Engineer: What is the target?

Analyst: A DUF4404 domain-containing protein from Halomonas, possibly just one domain of it. The site is a largely helical surface that includes a short loop.

Engineer: The target sequence is: MDLSPLARGIASASEKAGSTQEAKNAKIDESDFPMEIKELLKRIVEYREKLKEKQQELEDVMRDQSLNDEQRQAKLDALQQEISSLNSSLQEAMGQLNKLVAQMDLDDGAVIEMMSLAMS

The starting nanobody is: QVKLEESGGGSVQTGGSLRLTCAASGRISGIQSMGWFRQAPGKEREFVSGINRGDGSTGYADSVKGRFTISRDNAKNTVDLQMNSLKPEDTAIYYCAASYGAGPIGLAIDVAYWGQGTQVTVSS

Backbone model:
Amino acid sequence: MDLSPLARGIASASEKAGSTQEAKNAKIDESDFPMEIKELLKRIVEYREKLKEKQQELEDVMRDQSLNDEQRQAKLDALQQEISSLNSSLQEAMGQLNKLVAQMDLDDGAVIEMMSLAMS
Amino acid sequence: QVKLEESGGGSVQTGGSLRLTCAASGRISGIQSMGWFRQAPGKEREFVSGINRGDGSTGYADSVKGRFTISRDNAKNTVDLQMNSLKPEDTAIYYCAASYGAGPIGLAIDVAYWGQGTQVTVSS
Repeated sequence: MDLSPLARGIASASEKAGSTQEAKNAKIDESDFPMEIKELLKRIVEYREKLKEKQQELEDVMRDQSLNDEQRQAKLDALQQEISSLNSSLQEAMGQLNKLVAQMDLDDGAVIEMMSLAMS
Repeated sequence: QVKLEESGGGSVQTGGSLRLTCAASGRISGIQSMGWFRQAPGKEREFVSGINRGDGSTGYADSVKGRFTISRDNAKNTVDLQMNSLKPEDTAIYYCAASYGAGPIGLAIDVAYWGQGTQVTVSS
């Protein structure tokens, strides 16, 4: 399909974001871990990707010269609240993953693979 | 599965020193980096210092450079943080952190295991 320059730009940006999450999910799906583990790994990857996006947004707000101090602080406060919520969700999911690792008596190679997928 | 135990916290006067130790136990194969974060009341947890277990390279937050020194003992699976010239602003709960990443351990997002924390209080 041959898109217009603008449509290609929009599709490329959307494809890149979706491709990153989709590629990591595909790697998780290729693993031999049980479905409960795969679902948890996908949630962890999602939280990490959202945190990266919110942290970038925070930096963009800090540099946005079109904002006055009140507008900037309001945007920073909202982003920091979202980041705090995502960090809490990530910590909870990592804790659940660590409990499952202990319960499953996995060998070191399997644990390294699982954590590599989680931290991808 | 990996347990991190901190020790060495306590109270000290401004200008004093403390040494924190973190001992890692359990399934530590694959852990590439260890370090310290801290959290003051009402603030977010922030990076303090980290060390790569393989090559010994270190990183420090700007606020502690020149005052804090991180070191490792791979035979004991420990990481120490020597804190000198302490200030009231250093008052916080200090958390040991461990990561599977080989790069700089400076982001909480990359921490796989946390310790329970040890209180450091620096009085005026």

How should I read the results?

Analyst: Structures and outcomes all come from computation, not experiment. Each candidate is compared with the baseline, the best design so far, and residues are numbered sequentially along each chain, not by an antibody scheme.

Engineer: Is I109Y with Y113L something I'd regret ordering?

Analyst: No, predicted binding improves. The start has no reliable docking arrangement, but this candidate does. In CDR3, Tyr109 makes a backbone hydrogen bond to the target's Arg48 and lies against Leu51 and Lys52, whose hydrocarbon portions plausibly suit a ring. The binder's Leu113 just grazes the target's Asn98. The credit can't be divided here, and both substitutions enter the baseline.

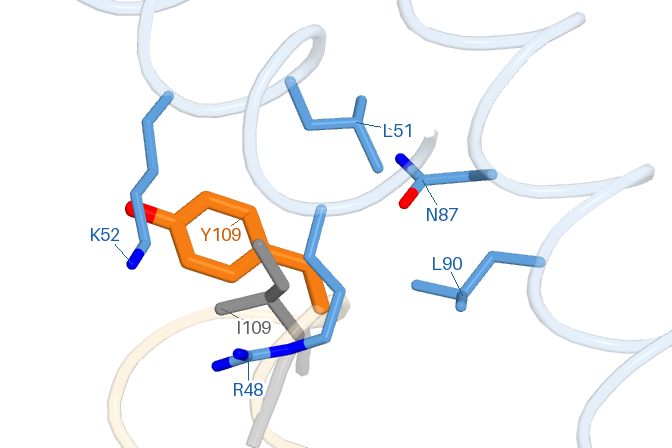
I109Y, with the old side chain gray, the new one orange, and target residues Arg48, Leu51, Lys52, Asn87 and Leu90 blue. These views use one predicted model apiece and draw its polar contacts as dashes; only those that persist from model to model count as bonds in the text.

Engineer: How would L107I change the interaction?

Analyst: It is predicted to weaken it greatly. The binder's Leu107, in CDR3, has no consistent target contact, yet isoleucine leaves no dependable pose, so contacts don't explain this. Branching nearer the backbone may disturb the loop.

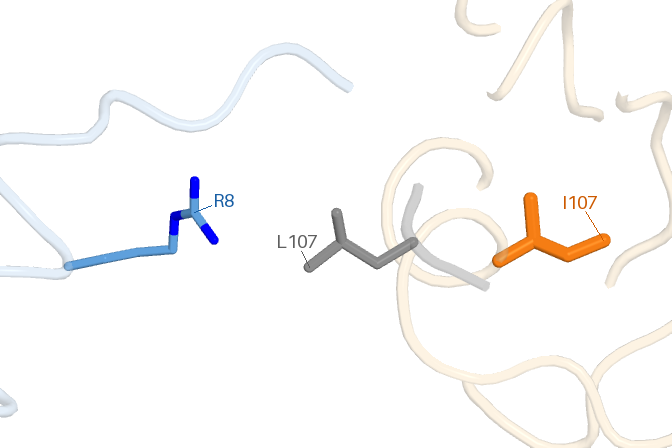
L107I overlaid on the baseline pose, with the target's Arg8.

Engineer: Does R27Y with Y109W favour or disfavour binding?

Analyst: The models strongly disfavour it. Arg27, in CDR1, hydrogen-bonds to the backbone of the target's Leu106, forms a salt bridge with its Asp108 and rests against its Val111. Tyrosine gives up that charge, while tryptophan brings a larger ring to the target's Leu51 and Lys52. No convincing complex emerges, and either substitution could be responsible.

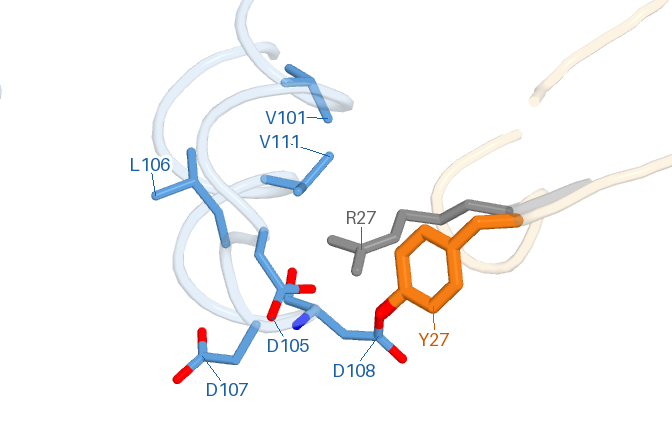
R27Y overlaid on the baseline pose, with target residues including Leu106, Asp108 and Val111.

Engineer: Would Y109V be expected to raise or lower binding?

Analyst: Lower it, by a lot, and the docking becomes uncertain. Valine could in principle keep the backbone hydrogen bond to the target's Arg48, but is probably too short to cover Leu51 and Lys52 as tyrosine does.

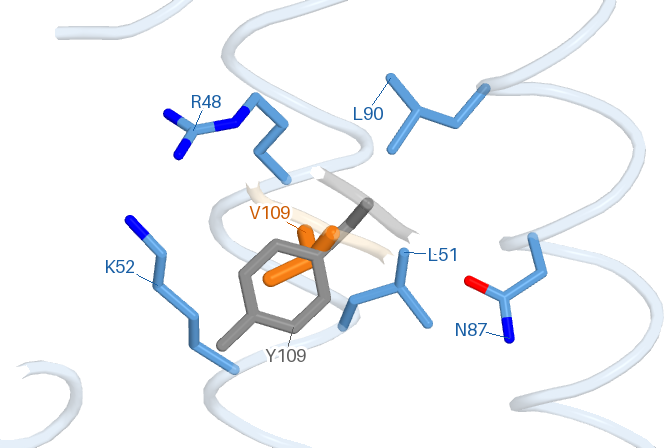
Y109V, with target residues including Arg48, Leu51 and Lys52.

Engineer: Good or bad for binding: R27H?

Analyst: Very good, by prediction. His27 keeps the bond to the target's Leu106 backbone and the contact with its Val111. It trades the salt bridge for a hydrogen bond to the target's Asp108, and nestles against both Asp107 and Asp108. The binder's Val2 also gains a backbone hydrogen bond to the target's Asn98. A compact polar ring seems to fit this loop better than a long charged chain. This becomes the baseline.

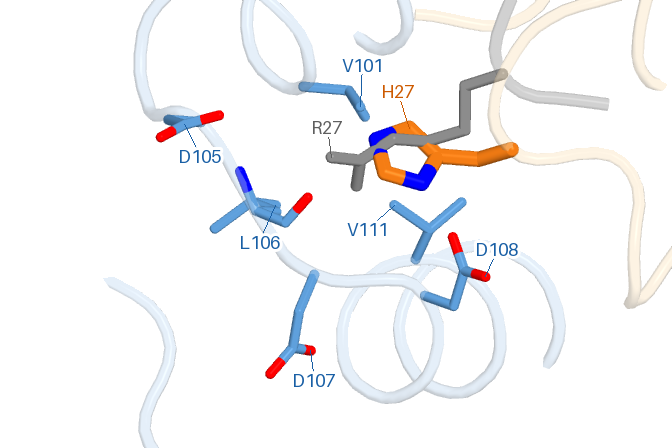
R27H, with target residues including Leu106, Asp107, Asp108 and Val111.

Engineer: Suppose L113Y is introduced. What happens?

Analyst: Predicted binding weakens sharply. Leu113 now sits against the target's Asn98, and restoring the original tyrosine leaves no trustworthy pose. The ring may be too bulky there. This suggests that Y113L contributes to the first candidate's gain.

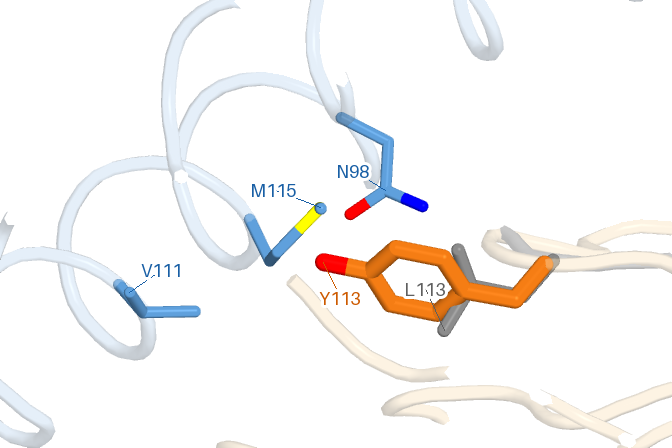
L113Y overlaid on the baseline pose, with the target's Asn98, Val111 and Met115.

Engineer: Would I regret ordering Y100R with Y109E?

Analyst: Probably; modelled binding is far worse, with no settled pose. In the baseline's CDR3, Tyr100 leans on the target's Met115, and Tyr109 on Leu51, Lys52 and Gln55. Both rings give way to charged chains. Glutamate might seem suited to the target's Arg48 and Lys52, but the pair likely sacrifices too much packing, and neither substitution can be singled out.

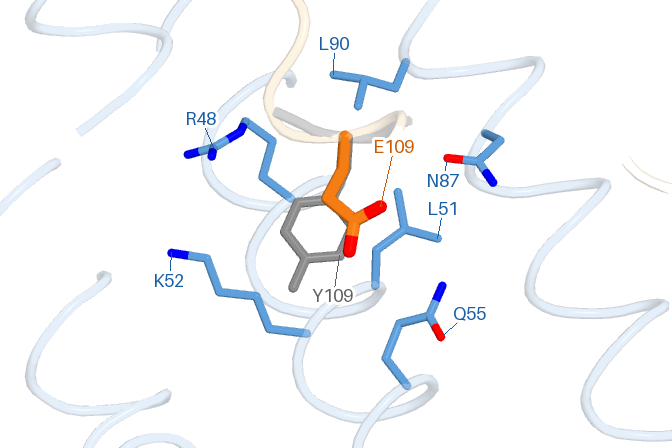
Y109E overlaid on the baseline pose, with target residues including Arg48, Leu51, Lys52 and Gln55.

Engineer: What would H27R with A108L do to the interaction?

Analyst: Weaken it considerably, the models say. Arg27 regains the salt bridge with the target's Asp108 but loses the contact with Asp107, and the binder's Val2 loses its bond to Asn98. In CDR3, Leu108 presses on the target's Asn87, which alanine only brushes, and Tyr109 adds packing against Arg48. Given the result for R27H alone, losing histidine is the likelier cause, and leucine's own effect is unclear.

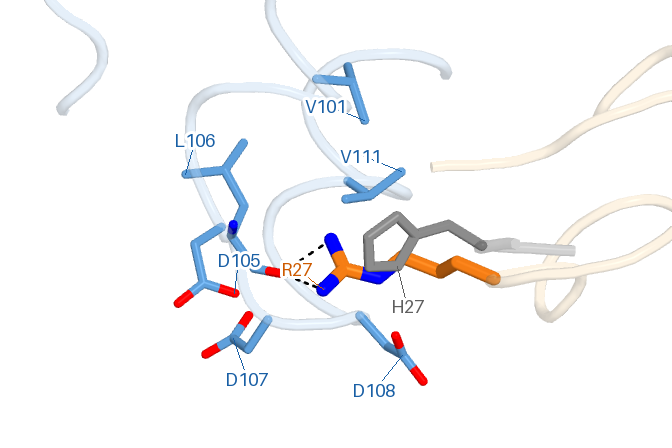
H27R, with target residues including Leu106, Asp107, Asp108 and Val111.

Engineer: Is H27I favourable or unfavourable?

Analyst: Highly unfavourable in the prediction, which finds no reliable pose. Isoleucine's side chain can't make hydrogen bonds, whereas histidine bonds to the target's Leu106 backbone and Asp108. A purely greasy group probably suits this acidic loop poorly.

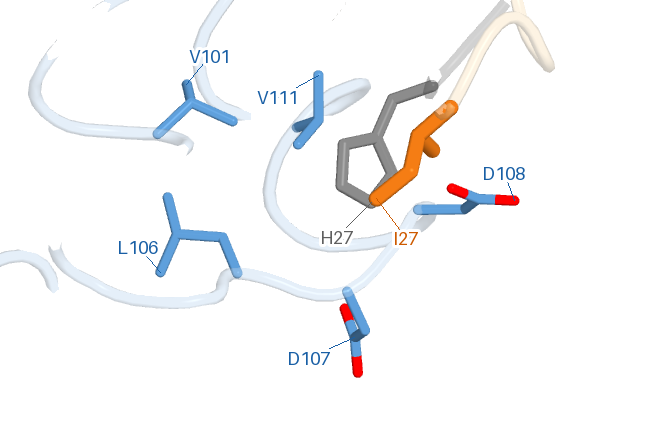
H27I overlaid on the baseline pose, with target residues including Leu106, Asp107 and Asp108.

Engineer: Against the baseline, should A112V raise or lower binding?

Analyst: Most likely lower it, substantially. Ala112, in CDR3, fits against the target's Met119, and with valine the complex is no longer well defined. Two extra methyl groups may be more than the space allows.

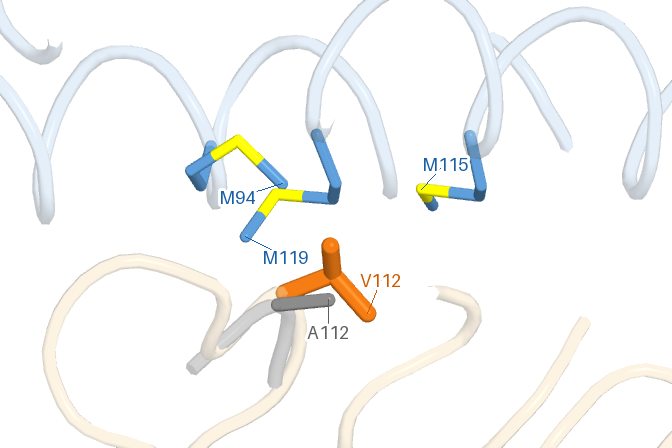
A112V overlaid on the baseline pose, with the target's Met94, Met115 and Met119.

Engineer: Is Y109S good or bad?

Analyst: Very bad for predicted binding, with no credible docking. Serine keeps a hydroxyl but lacks the ring that spans the target's Leu51, Lys52 and Gln55. As with valine, the missing surface is the likely problem.

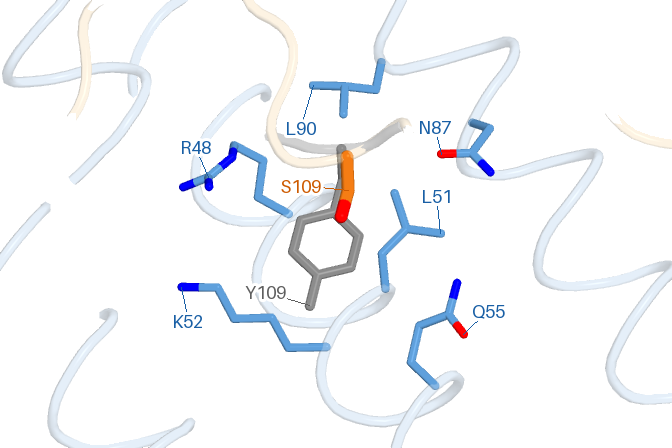
Y109S overlaid on the baseline pose, with target residues including Leu51, Lys52 and Gln55.

Engineer: What happens if Q32S and A108Q go in?

Analyst: Binding is expected to improve greatly. The binder's Gln108 reaches the target's Asn87 more fully than alanine, placing one amide beside another. Position 32, in CDR1, makes no lasting target contact before or after. Framework Glu44 gains contact with the target's Gln80, while the binder's Gln1 leaves Ala102 and its Asp110 loses a salt bridge with Arg48. Gln108 offers the more visible explanation, but an indirect effect of Ser32 is possible. Both join the baseline.

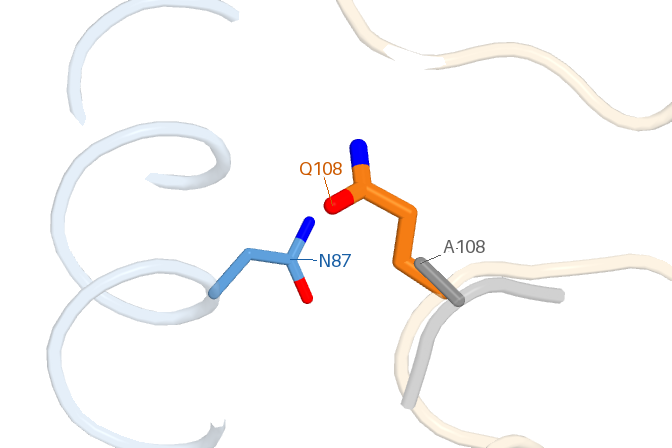
A108Q, with the target's Asn87.

Engineer: Is H27I with A112W an order I'd regret?

Analyst: Probably; computed binding falls steeply and the pose is unresolved. The candidate removes histidine's hydrogen bonds to the target's loop and puts a large ring where alanine meets the target's Met119. H27I alone already fares badly, so this says little about tryptophan.

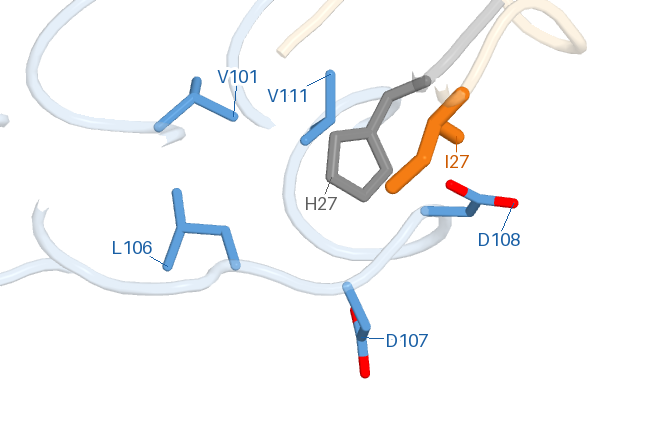
H27I overlaid on the baseline pose, with target residues including Leu106, Asp107 and Asp108.

Engineer: How would D110I with V111F affect the interaction?

Analyst: It would likely weaken it severely. The binder's Asp110 and Val111, both in CDR3, only skim the target's Met119, yet their more hydrophobic replacements yield no clear pose. Such light contacts don't account for the drop; crowding or an altered loop shape might.

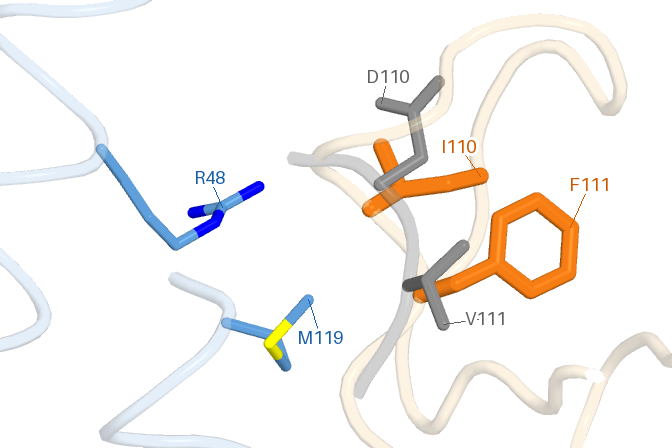
D110I and V111F overlaid on the baseline pose, with the target's Arg48 and Met119.

Engineer: Does Y109H with L113I favour binding or disfavour it?

Analyst: It heavily disfavours it in the models, leaving the docking uncertain. Histidine offers the target's Leu51 and Lys52 a smaller, more polar ring, and isoleucine changes the shape presented to Asn98. Both look conservative, and either could be the cause.

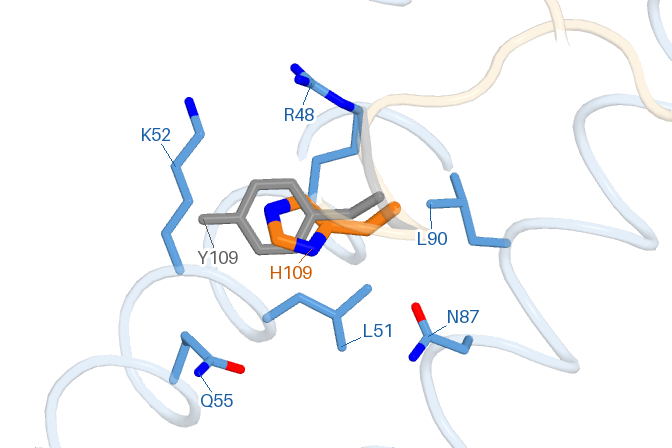
Y109H overlaid on the baseline pose, with target residues including Arg48, Leu51 and Lys52.

Engineer: Would you expect H27Y to raise or lower binding?

Analyst: Lower it markedly, with no stable placement predicted. Tyrosine has a ring and can hydrogen-bond, but its hydroxyl lies farther out than histidine's nitrogens. It probably can't reproduce the bonds to the target's Leu106 backbone and Asp108.

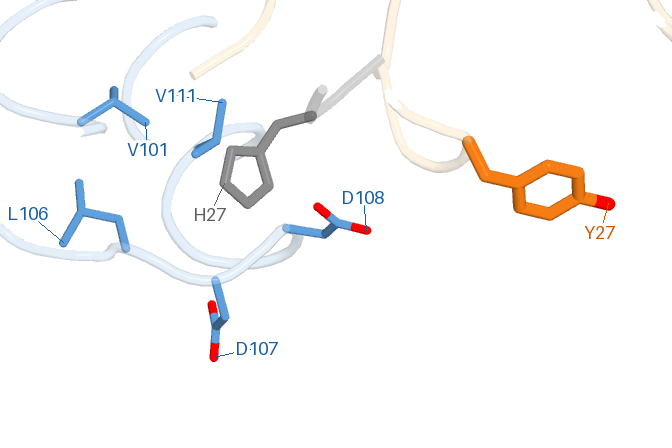
H27Y overlaid on the baseline pose, with target residues including Leu106, Asp107 and Asp108.

Engineer: Good or bad: L113H?

Analyst: Bad, by a wide predicted margin. Histidine could in theory hydrogen-bond to the target's Asn98, where leucine rests, but no convincing pose results. Leucine's nonpolar shape seems to matter more than a possible polar partner.

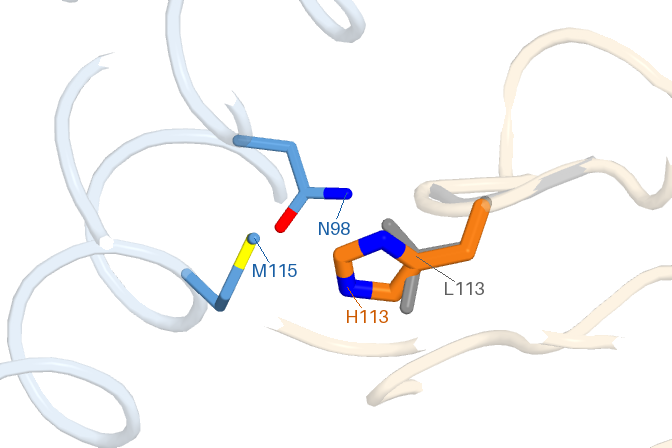
L113H overlaid on the baseline pose, with the target's Asn98 and Met115.

Engineer: Suppose L113Y goes into the present baseline. What then?

Analyst: Predicted binding again drops far, and the pose is lost. Ser32 and Gln108 don't make tyrosine acceptable beside the target's Asn98, which fits a local preference for leucine over a ring.

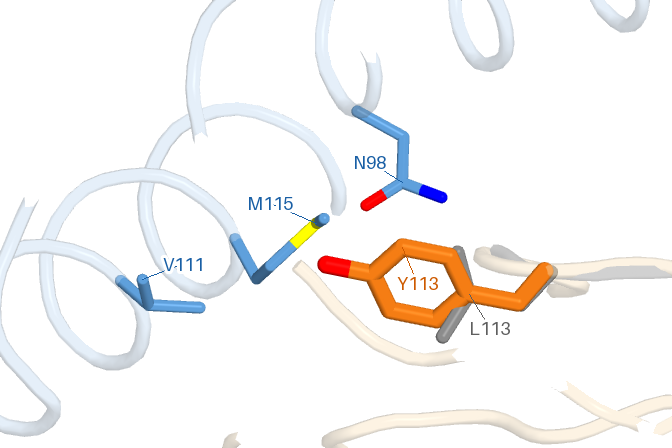
L113Y overlaid on the baseline pose, with the target's Asn98, Val111 and Met115.

Engineer: Which design comes out best?

Analyst: The one carrying R27H, Q32S, A108Q, I109Y and Y113L. Its modelled interface is confident, and its predicted binding is far better than the start's.

Its sequence is: QVKLEESGGGSVQTGGSLRLTCAASGHISGISSMGWFRQAPGKEREFVSGINRGDGSTGYADSVKGRFTISRDNAKNTVDLQMNSLKPEDTAIYYCAASYGAGPIGLQYDVALWGQGTQVTVSS

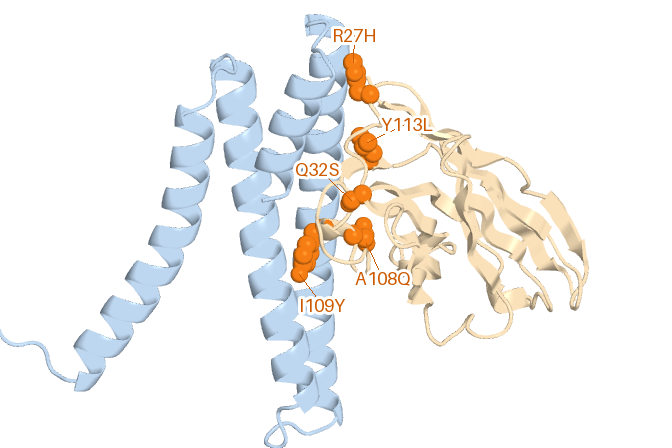
The whole final complex, with the target pale blue, the binder pale orange and side chains that differ from the start as orange spheres.

Engineer: So what does this target want from a binder?

Analyst: The predictions favour closely fitted side chains at a few positions. Histidine at 27 supplies a compact hydrogen-bonding ring for the target's Leu106, Asp107 and Asp108. Tyrosine at 109 covers the target's Leu51 and Lys52, with a backbone bond to Arg48. Leucine at 113 suits its Asn98, and a small alanine at 112 its Met119. Glutamine at 108, against the target's Asn87, is favoured together with Ser32.

The binder's Leu107, which ends up against Gln55, and Tyr100, against Met115, are worth keeping. Its framework takes part too, though untested by substitution: Gln1 and Val2 meet the target's Asn98, Glu44 meets Gln80 and Ser84, and Trp114 meets Gln91.

The models argue against arginine, isoleucine or tyrosine at binder position 27, small side chains at 109, extra bulk at 112, rings at 113, isoleucine at 107, and making 110 and 111 greasier together. Here, chemical similarity or an available salt bridge appears to count for less than fit.